Mutating a minibinder against a restriction endonuclease

Our target was a restriction endonuclease from Actinomycetes.

Target sequence: MSRTTVLYDPDGHIEAELPLDRTTHQCLIKAVLAWKGDPGLQAADYHQIALQLTGAARSVATDVRRAAGRLPERRAARALAEYVLDDADQRLAAPLEGTAGCAQERARIVRSLYERLDRLTELAPAPAS

Starting binder: MKEEIMKAMFKLYEKGYTLEKIYSIGSEIFKKLPNPEFSMKIFHTWFTEFLVLVLKKHAKKNN

The predicted pose of the binder on its target:
């Protein structure tokens, strides 16, 4: 169960605050993609930034899979989500490098996954309110 | 507590530690707490926030 296995968060309060990860992830994506020249970081710093973005991409991909799975198998939106997920998986399989380009590529992957998640969320029938 | 961890990470960064080393240090501390899966999720979130602030600071200097 990827969402929560925390034994000492019985009310889900901290996990509910942790969905602020999206805001934080989007701030990181914005900062990374705003680089126009070399920001002057060390290779180890680029590597760690890319690691954070890789983790974010895998987390969002899990949410995308869940949202797409709520749609009928023949729905075009589900097929598109599966294509986007396969594309993300292939791009994430590339070696992690300590370069600005690697970090920016990973940021683009996370951004595309959030965009797909939003489209799926708009389409998924909500449970009765 | 969040503020204390954030200040510690900034102090390490100002001393010249790489972001990779700072993450390693924080990971070692948080994974030893009683609920390590939960604690590591908290650290990951706070480290990502720290990272955003560092990158914003670099953008200002390079502007």
């Amino acid at each position: 169960m990827s969402r929560t296995t925390v034994l000492y968060d019985p009310d889900g309060h901290i996990e509910a605050e942790l969905p602020l990860d999206r805001t934080t992830h989007q701030c990181l994506i914005k900062a990374v993609l705003a680089w126009k020249g070399d920001p002057g970081l060390q290779a180890a710093d680029y590597h760690q930034i890319a690691l954070q973005l890789t983790g974010a991409a895998r987390s969002v991909a899990t949410d995308v899979r869940r949202a797409a799975g709520r749609l009928p198998e023949r729905r075009a939106a589900r097929a598109l989500a599966e294509y986007v997920l396969d594309d993300a998986d292939q791009r994430l399989a590339a070696p992690l490098e300590g370069t600005a380009g690697c970090a920016q590529e990973r940021a683009r992957i996370v951004r595309s996954l959030y965009e797909r998640l939003d489209r799926l969320t708009e389409l998924a029938p909500a449970p009765a309110s | 507590m969040k503020e204390e961890i954030m200040k510690a990470m900034f102090k390490l960064y100002e001393k010249g530690y790489t972001l990779e080393k700072i993450y390693s240090i924080g990971s070692e501390i948080f994974k030893k707490l009683p609920n390590p899966e939960f604690s590591m999720k908290i650290f990951h979130t706070w480290f990502t926030e720290f990272l955003v602030l560092v990158l914003k600071k670099h953008a200002k200097k390079n502007n």

Every structure and binding outcome here was estimated by computation, and none was measured.

Round 1. Our reference, meaning the best design so far, was at first the starting binder. It received T18->V, in a loop resting on target A44, and N62->Y, where helix 3 grazed target D38 and P39. According to the prediction, this variant bound worse, and it was dropped. V18 still touched target A44 and Y62 settled on target P39, while binder F38 lost target D9. These contacts did not clearly explain the decline.

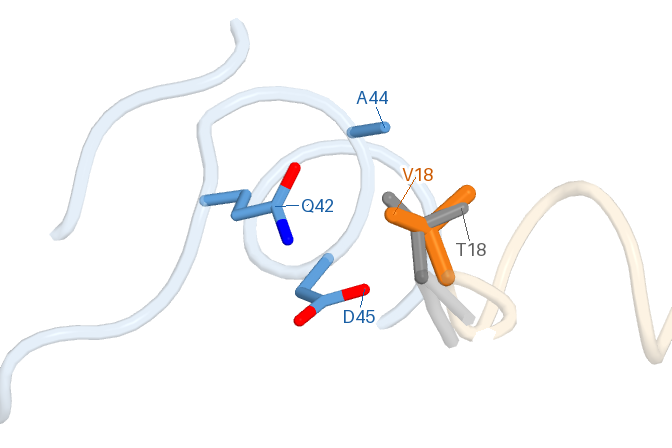
Binder T18->V near target Q42, A44 and D45, with the old side chain gray, the new one orange and target residues blue. Here and below, any dashes link polar atoms that lie close in one sampled model; the text counts only contacts that most of the models share.

Round 2. Next came F47->M and H58->M in helix 3, where F47 lay against target Q48 and Q52, and H58 against target L41. Basically, predicted binding went nowhere, so the reference stayed. The methionines held target Q52 and L41 respectively, although position 47 lost target Q48. Neither ring seemed essential.

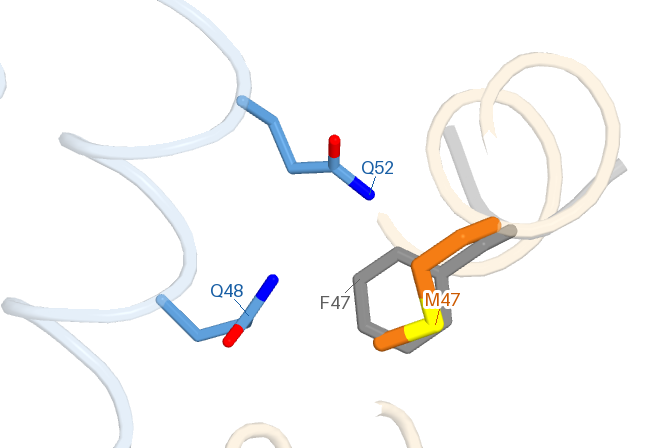
Binder F47->M beside target Q48 and Q52.

Round 3. Y23->T changed a helix 2 residue lying on target Q48 and Q52, and K41->Y a helix 3 residue brushing target L18. The computed verdict was an impaired binder, which was set aside. In a shifted pose, T23 met target L7, while Y41 touched target I14, L18 and P19 and hydrogen-bonded to the P19 backbone. Losing the tyrosine at 23 may have outweighed those gains, but neither mutation was tested alone.

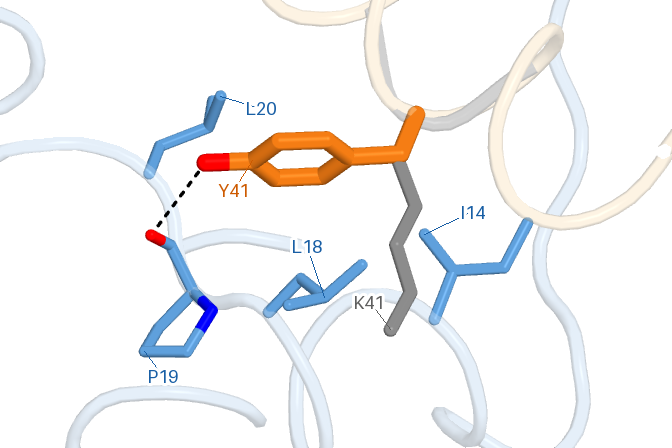
Binder K41->Y near target I14, L18 and P19, with the old binder laid onto the new pose.

Round 4. N35->D altered a loop residue just reaching target V6, and F38->R a helix 3 ring set against target V6, D9 and I14. Applied together, they yielded roughly equivalent predicted binding, and neither was kept. D35 had no lasting contact, while R38 touched target L7 and Y8 and hydrogen-bonded to the target V6 backbone, perhaps offsetting the contacts lost.

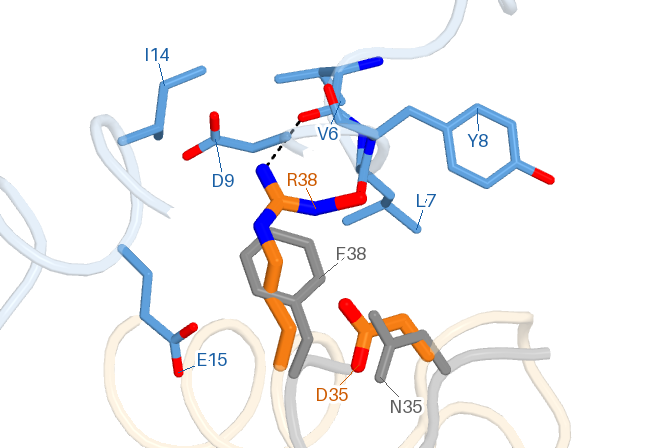
Binder F38->R and N35->D with target V6, L7, Y8 and D9.

Round 5. L51->I changed a helix 3 residue nestled among target L28, I49 and Q52. The predicted effect on binding was an improvement, and this became the reference. The pose moved, with I51 retaining target I49 and Q52 but leaving L28. Isoleucine is similarly hydrophobic but branches nearer the backbone, so its shape may have seated the helix better. No added contact explained the gain.

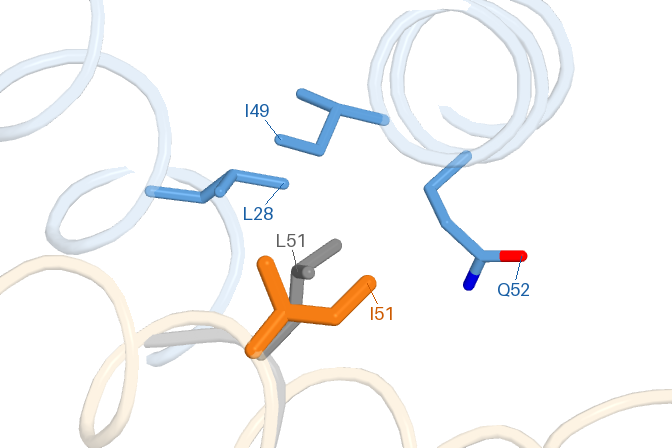
Binder L51->I among target L28, I49 and Q52.

Round 6. K41->H replaced a lysine that now had no consistent partner on the target. Binding-wise, the modelled variant was essentially unchanged, and the lysine stayed. H41 only skimmed target P19, probably too lightly to matter.

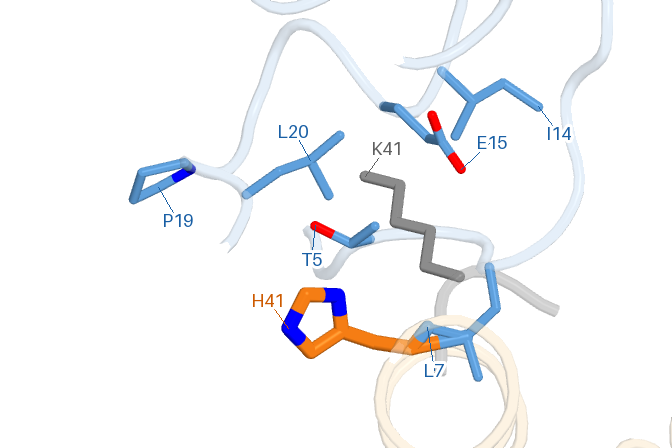
Binder K41->H near target I14, E15 and P19.

Round 7. V52->I and L55->R came together in helix 3. V52 sat on target C27 and L28, and L55 among target A31, W35 and I49. According to the prediction, the variant bound far worse, and it was discarded. It could not be placed reliably, so its contacts were unknown. Putting a charge into that hydrophobic patch was a plausible cause, though the extra bulk at 52 could have contributed.

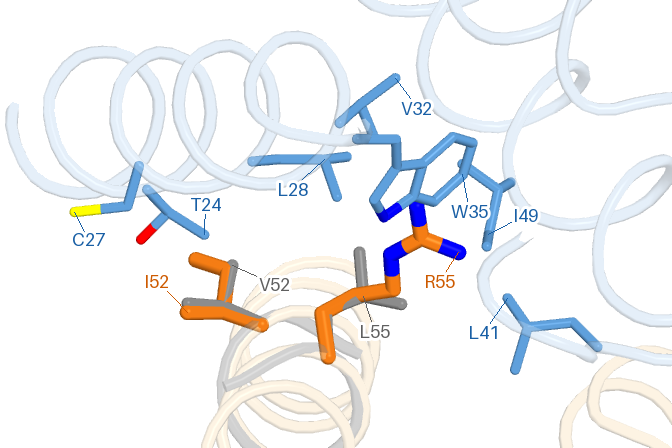
Binder L55->R and V52->I near target C27, L28, W35 and I49, with the variant laid onto the earlier design's pose.

Round 8. T45->R replaced a helix 3 threonine that hydrogen-bonded to target D21. Basically, this pushed predicted binding upward, giving a new reference. The pose shifted, and R45 lay along target L18 and D21 and hydrogen-bonded to the target P19 backbone. Arginine's length probably let it cover nonpolar surface while reaching a backbone oxygen, and its charge may have suited the nearby aspartate.

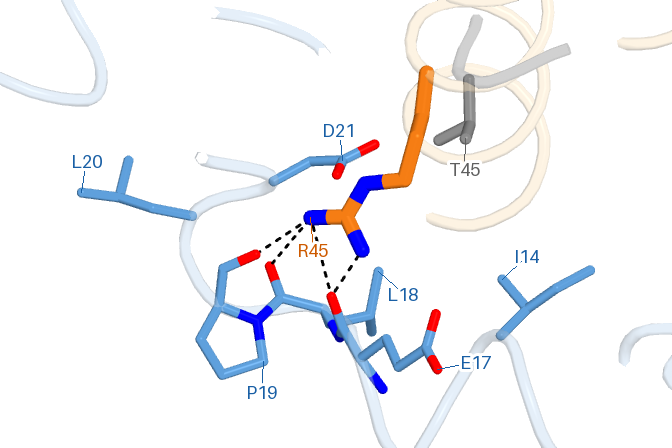
Binder T45->R with target L18, P19 and D21.

Round 9. H44->D was paired with another try of F47->M. In helix 3, H44 touched target Q52 and shared a backbone hydrogen bond with it, while F47 covered target Q48 and Q52. The computed verdict was an improved binder, and both mutations were carried forward. D44 kept only the backbone bond, M47 kept only target Q52, and binder K41 gained target L18. Smaller side chains may have eased the fit around target Q52, but the credit could not be divided.

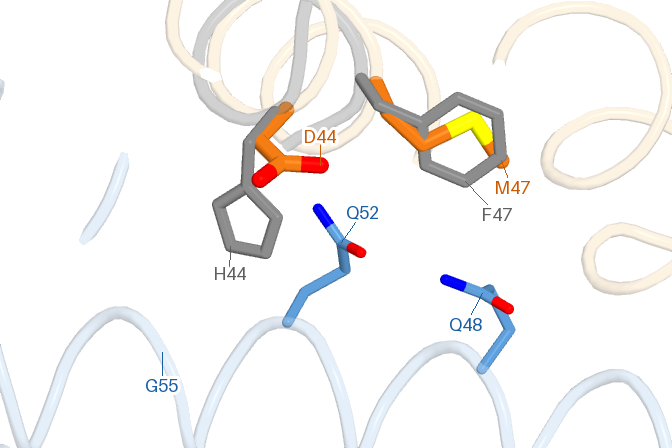
Binder F47->M and H44->D near target Q48, Q52 and G55.

Round 10. Y13->R changed a helix 1 residue in faint contact with target L41 and D45, and K60->E a helix 3 residue with no regular partner. Applied to this binder, they yielded tighter predicted binding and a new reference. R13 formed a salt bridge with target D45, binder H58 gained a hydrogen bond to the target P39 backbone, and E60 remained unengaged. The salt bridge was the likeliest explanation, although an indirect effect of E60 could not be excluded.

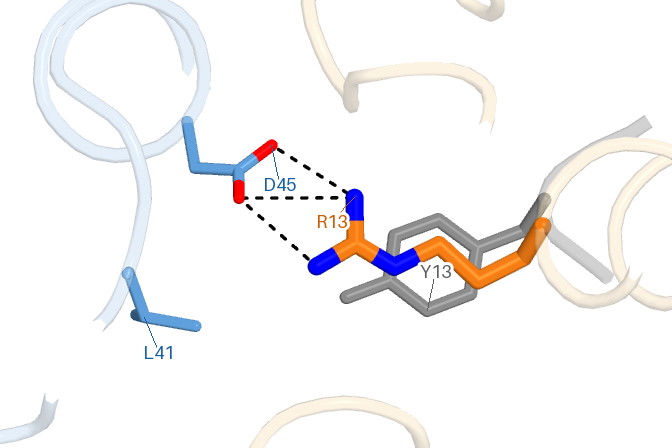
Binder Y13->R beside target L41 and D45.

Round 11. F38->K replaced a ring that by now rested on target L18. The predicted effect on binding was neutral, so the reference stood. K38 merely brushed target E17. As in round 4, this position seemed able to do without an aromatic side chain.

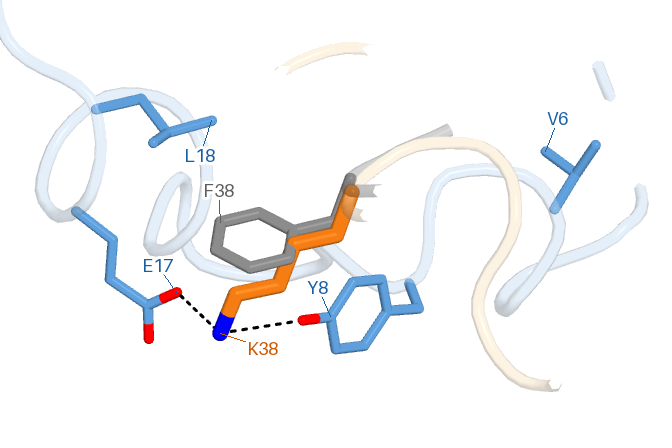
Binder F38->K near target E17 and L18.

Round 12. E37->S altered a helix 3 glutamate with no stable target contact. Binding-wise, the variant was predicted to be about the same, and it was not retained. S37 hydrogen-bonded to target E15, but such a bond may do little more than replace one with water.

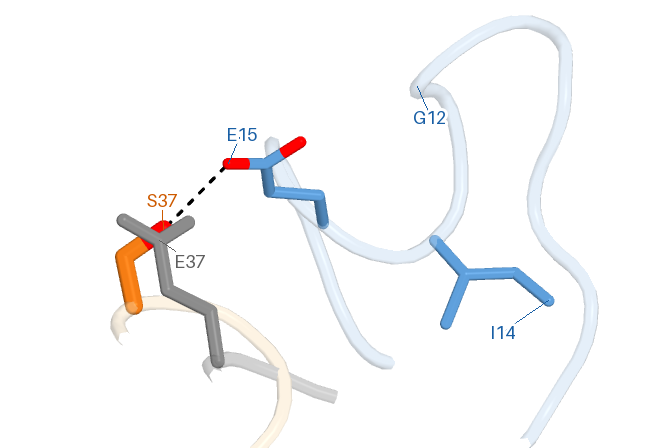
Binder E37->S near target G12, I14 and E15.

Round 13. K41->R and T48->N followed in helix 3. K41 leaned on target L18, while T48 touched target T24 and hydrogen-bonded to target Q52. According to the prediction, the variant bound much like the reference, which stayed. R41 kept target L18, and N48 kept the hydrogen bond but lost target T24. Both substitutes apparently preserved enough of the old chemistry.

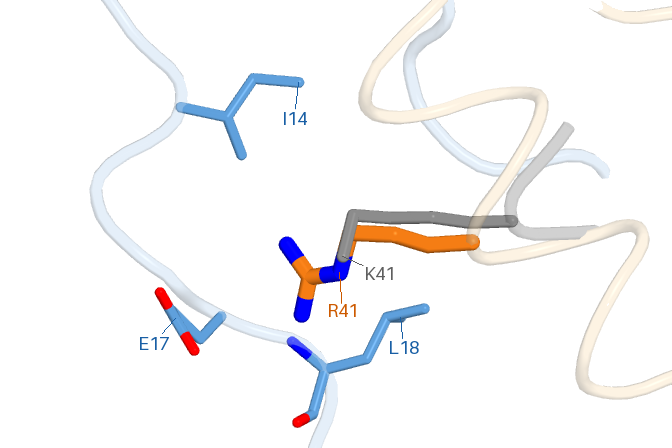
Binder K41->R with target I14, E17 and L18.

Round 14. L19->S changed a helix 2 leucine tucked against target D45, Q48 and I49, with a backbone hydrogen bond to that aspartate. Basically, predicted binding went downward, and the leucine stayed. S19 kept the backbone bond and target Q48, and added a hydrogen bond to target D45, yet both it and binder I51 lost target I49. The extra bond presumably could not replace that hydrophobic packing.

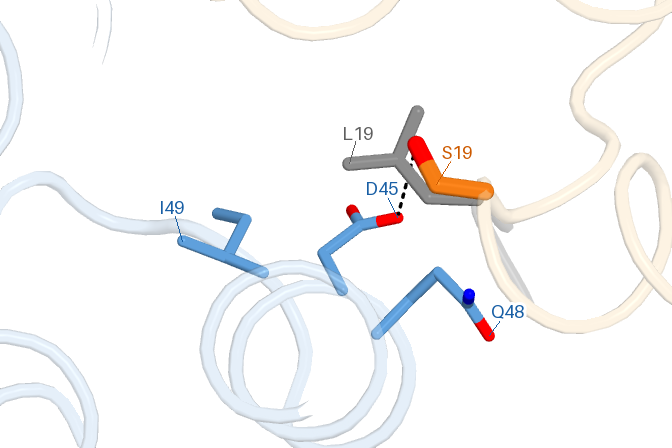
Binder L19->S among target D45, Q48 and I49.

Round 15. R45->M came with I51->W. R45 lay on target L18 and bonded to the target P19 backbone, while I51 fitted against target I49 and Q52. The computed verdict was a severely impaired binder, and it was rejected. No dependable arrangement of the complex emerged. Tryptophan may have been too large, and methionine cannot donate arginine's side-chain hydrogen bond, so either or both could have been responsible.

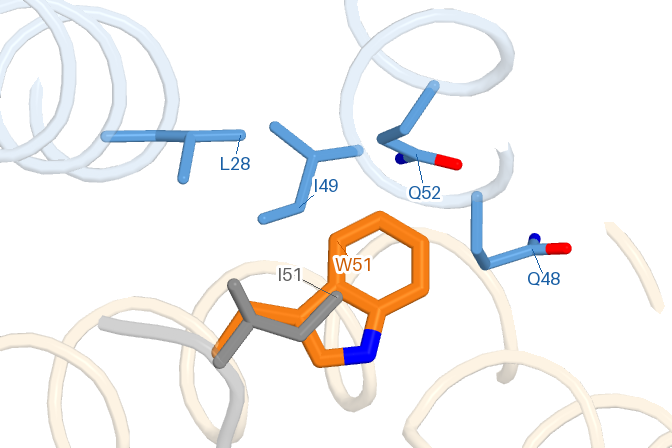
Binder I51->W near target L28, Q48, I49 and Q52.

Round 16. K41->I and V52->G changed the lysine on target L18 and the valine on target C27 and L28. Together they yielded about equivalent predicted binding, and the reference held. I41 met target E15, G52 scarcely reached the valine's partners, and binder E49 and I51 lost target T24 and I49 respectively. The contacts did not explain why those losses were tolerated.

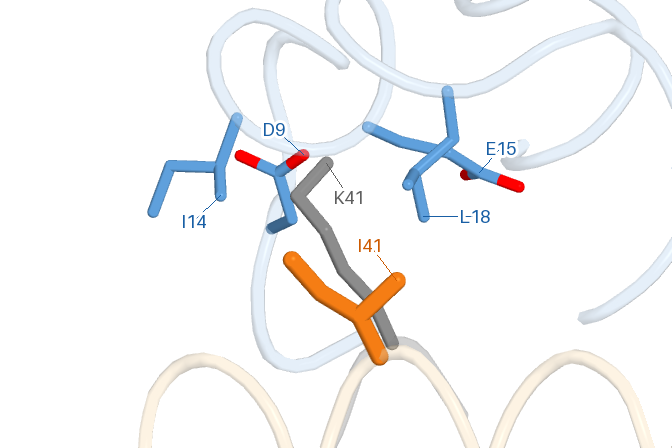
Binder K41->I near target I14, E15 and L18.

Round 17. L55->F and K56->L changed neighbours in helix 3. L55 nestled among target A31, W35 and I49, while K56 grazed target C27. The predicted effect on binding was a reduction, and neither was adopted. F55 kept the leucine's partners and added target L28 and L41, and L56 made no lasting contact. Binder H58, however, lost target P39 and L41, so the larger ring may have crowded it out, though the mutations were not separated.

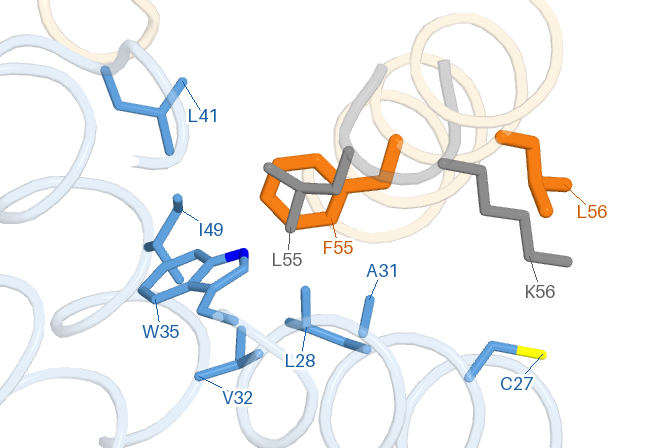
Binder L55->F and K56->L with target L28, A31, W35, L41 and I49.

The best design overall was the reference from round 10, carrying Y13->R, H44->D, T45->R, F47->M, L51->I and K60->E. It was predicted to bind far better than the start, with a confidently modelled interface.

Final binder: MKEEIMKAMFKLREKGYTLEKIYSIGSEIFKKLPNPEFSMKIFDRWMTEFIVLVLKKHAEKNN

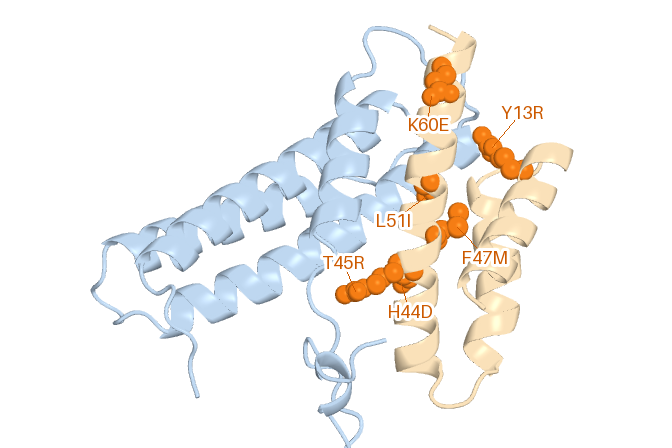
The whole final complex, with the target pale blue, the binder pale orange and side chains that differ from the start as orange spheres.

So what did this target want? The predictions favored medium-sized aliphatic side chains around target I49, namely binder L19, I51 and L55. Around them, they favored arginine at binder 45, reaching target L18 and the P19 backbone. As parts of paired mutations, they also favored binder R13 opposite target D45, and binder D44 and M47 beside target Q52, which binder T48 held by a hydrogen bond. Binder positions 37, 38 and 41 accepted several kinds of side chain.

The predictions argued against a small polar residue at binder 19 and, less certainly because other mutations came along, against tryptophan at 51, charge or a ring at 55, and shrinking the tyrosine at 23. Extra contacts alone did not ensure better predicted binding.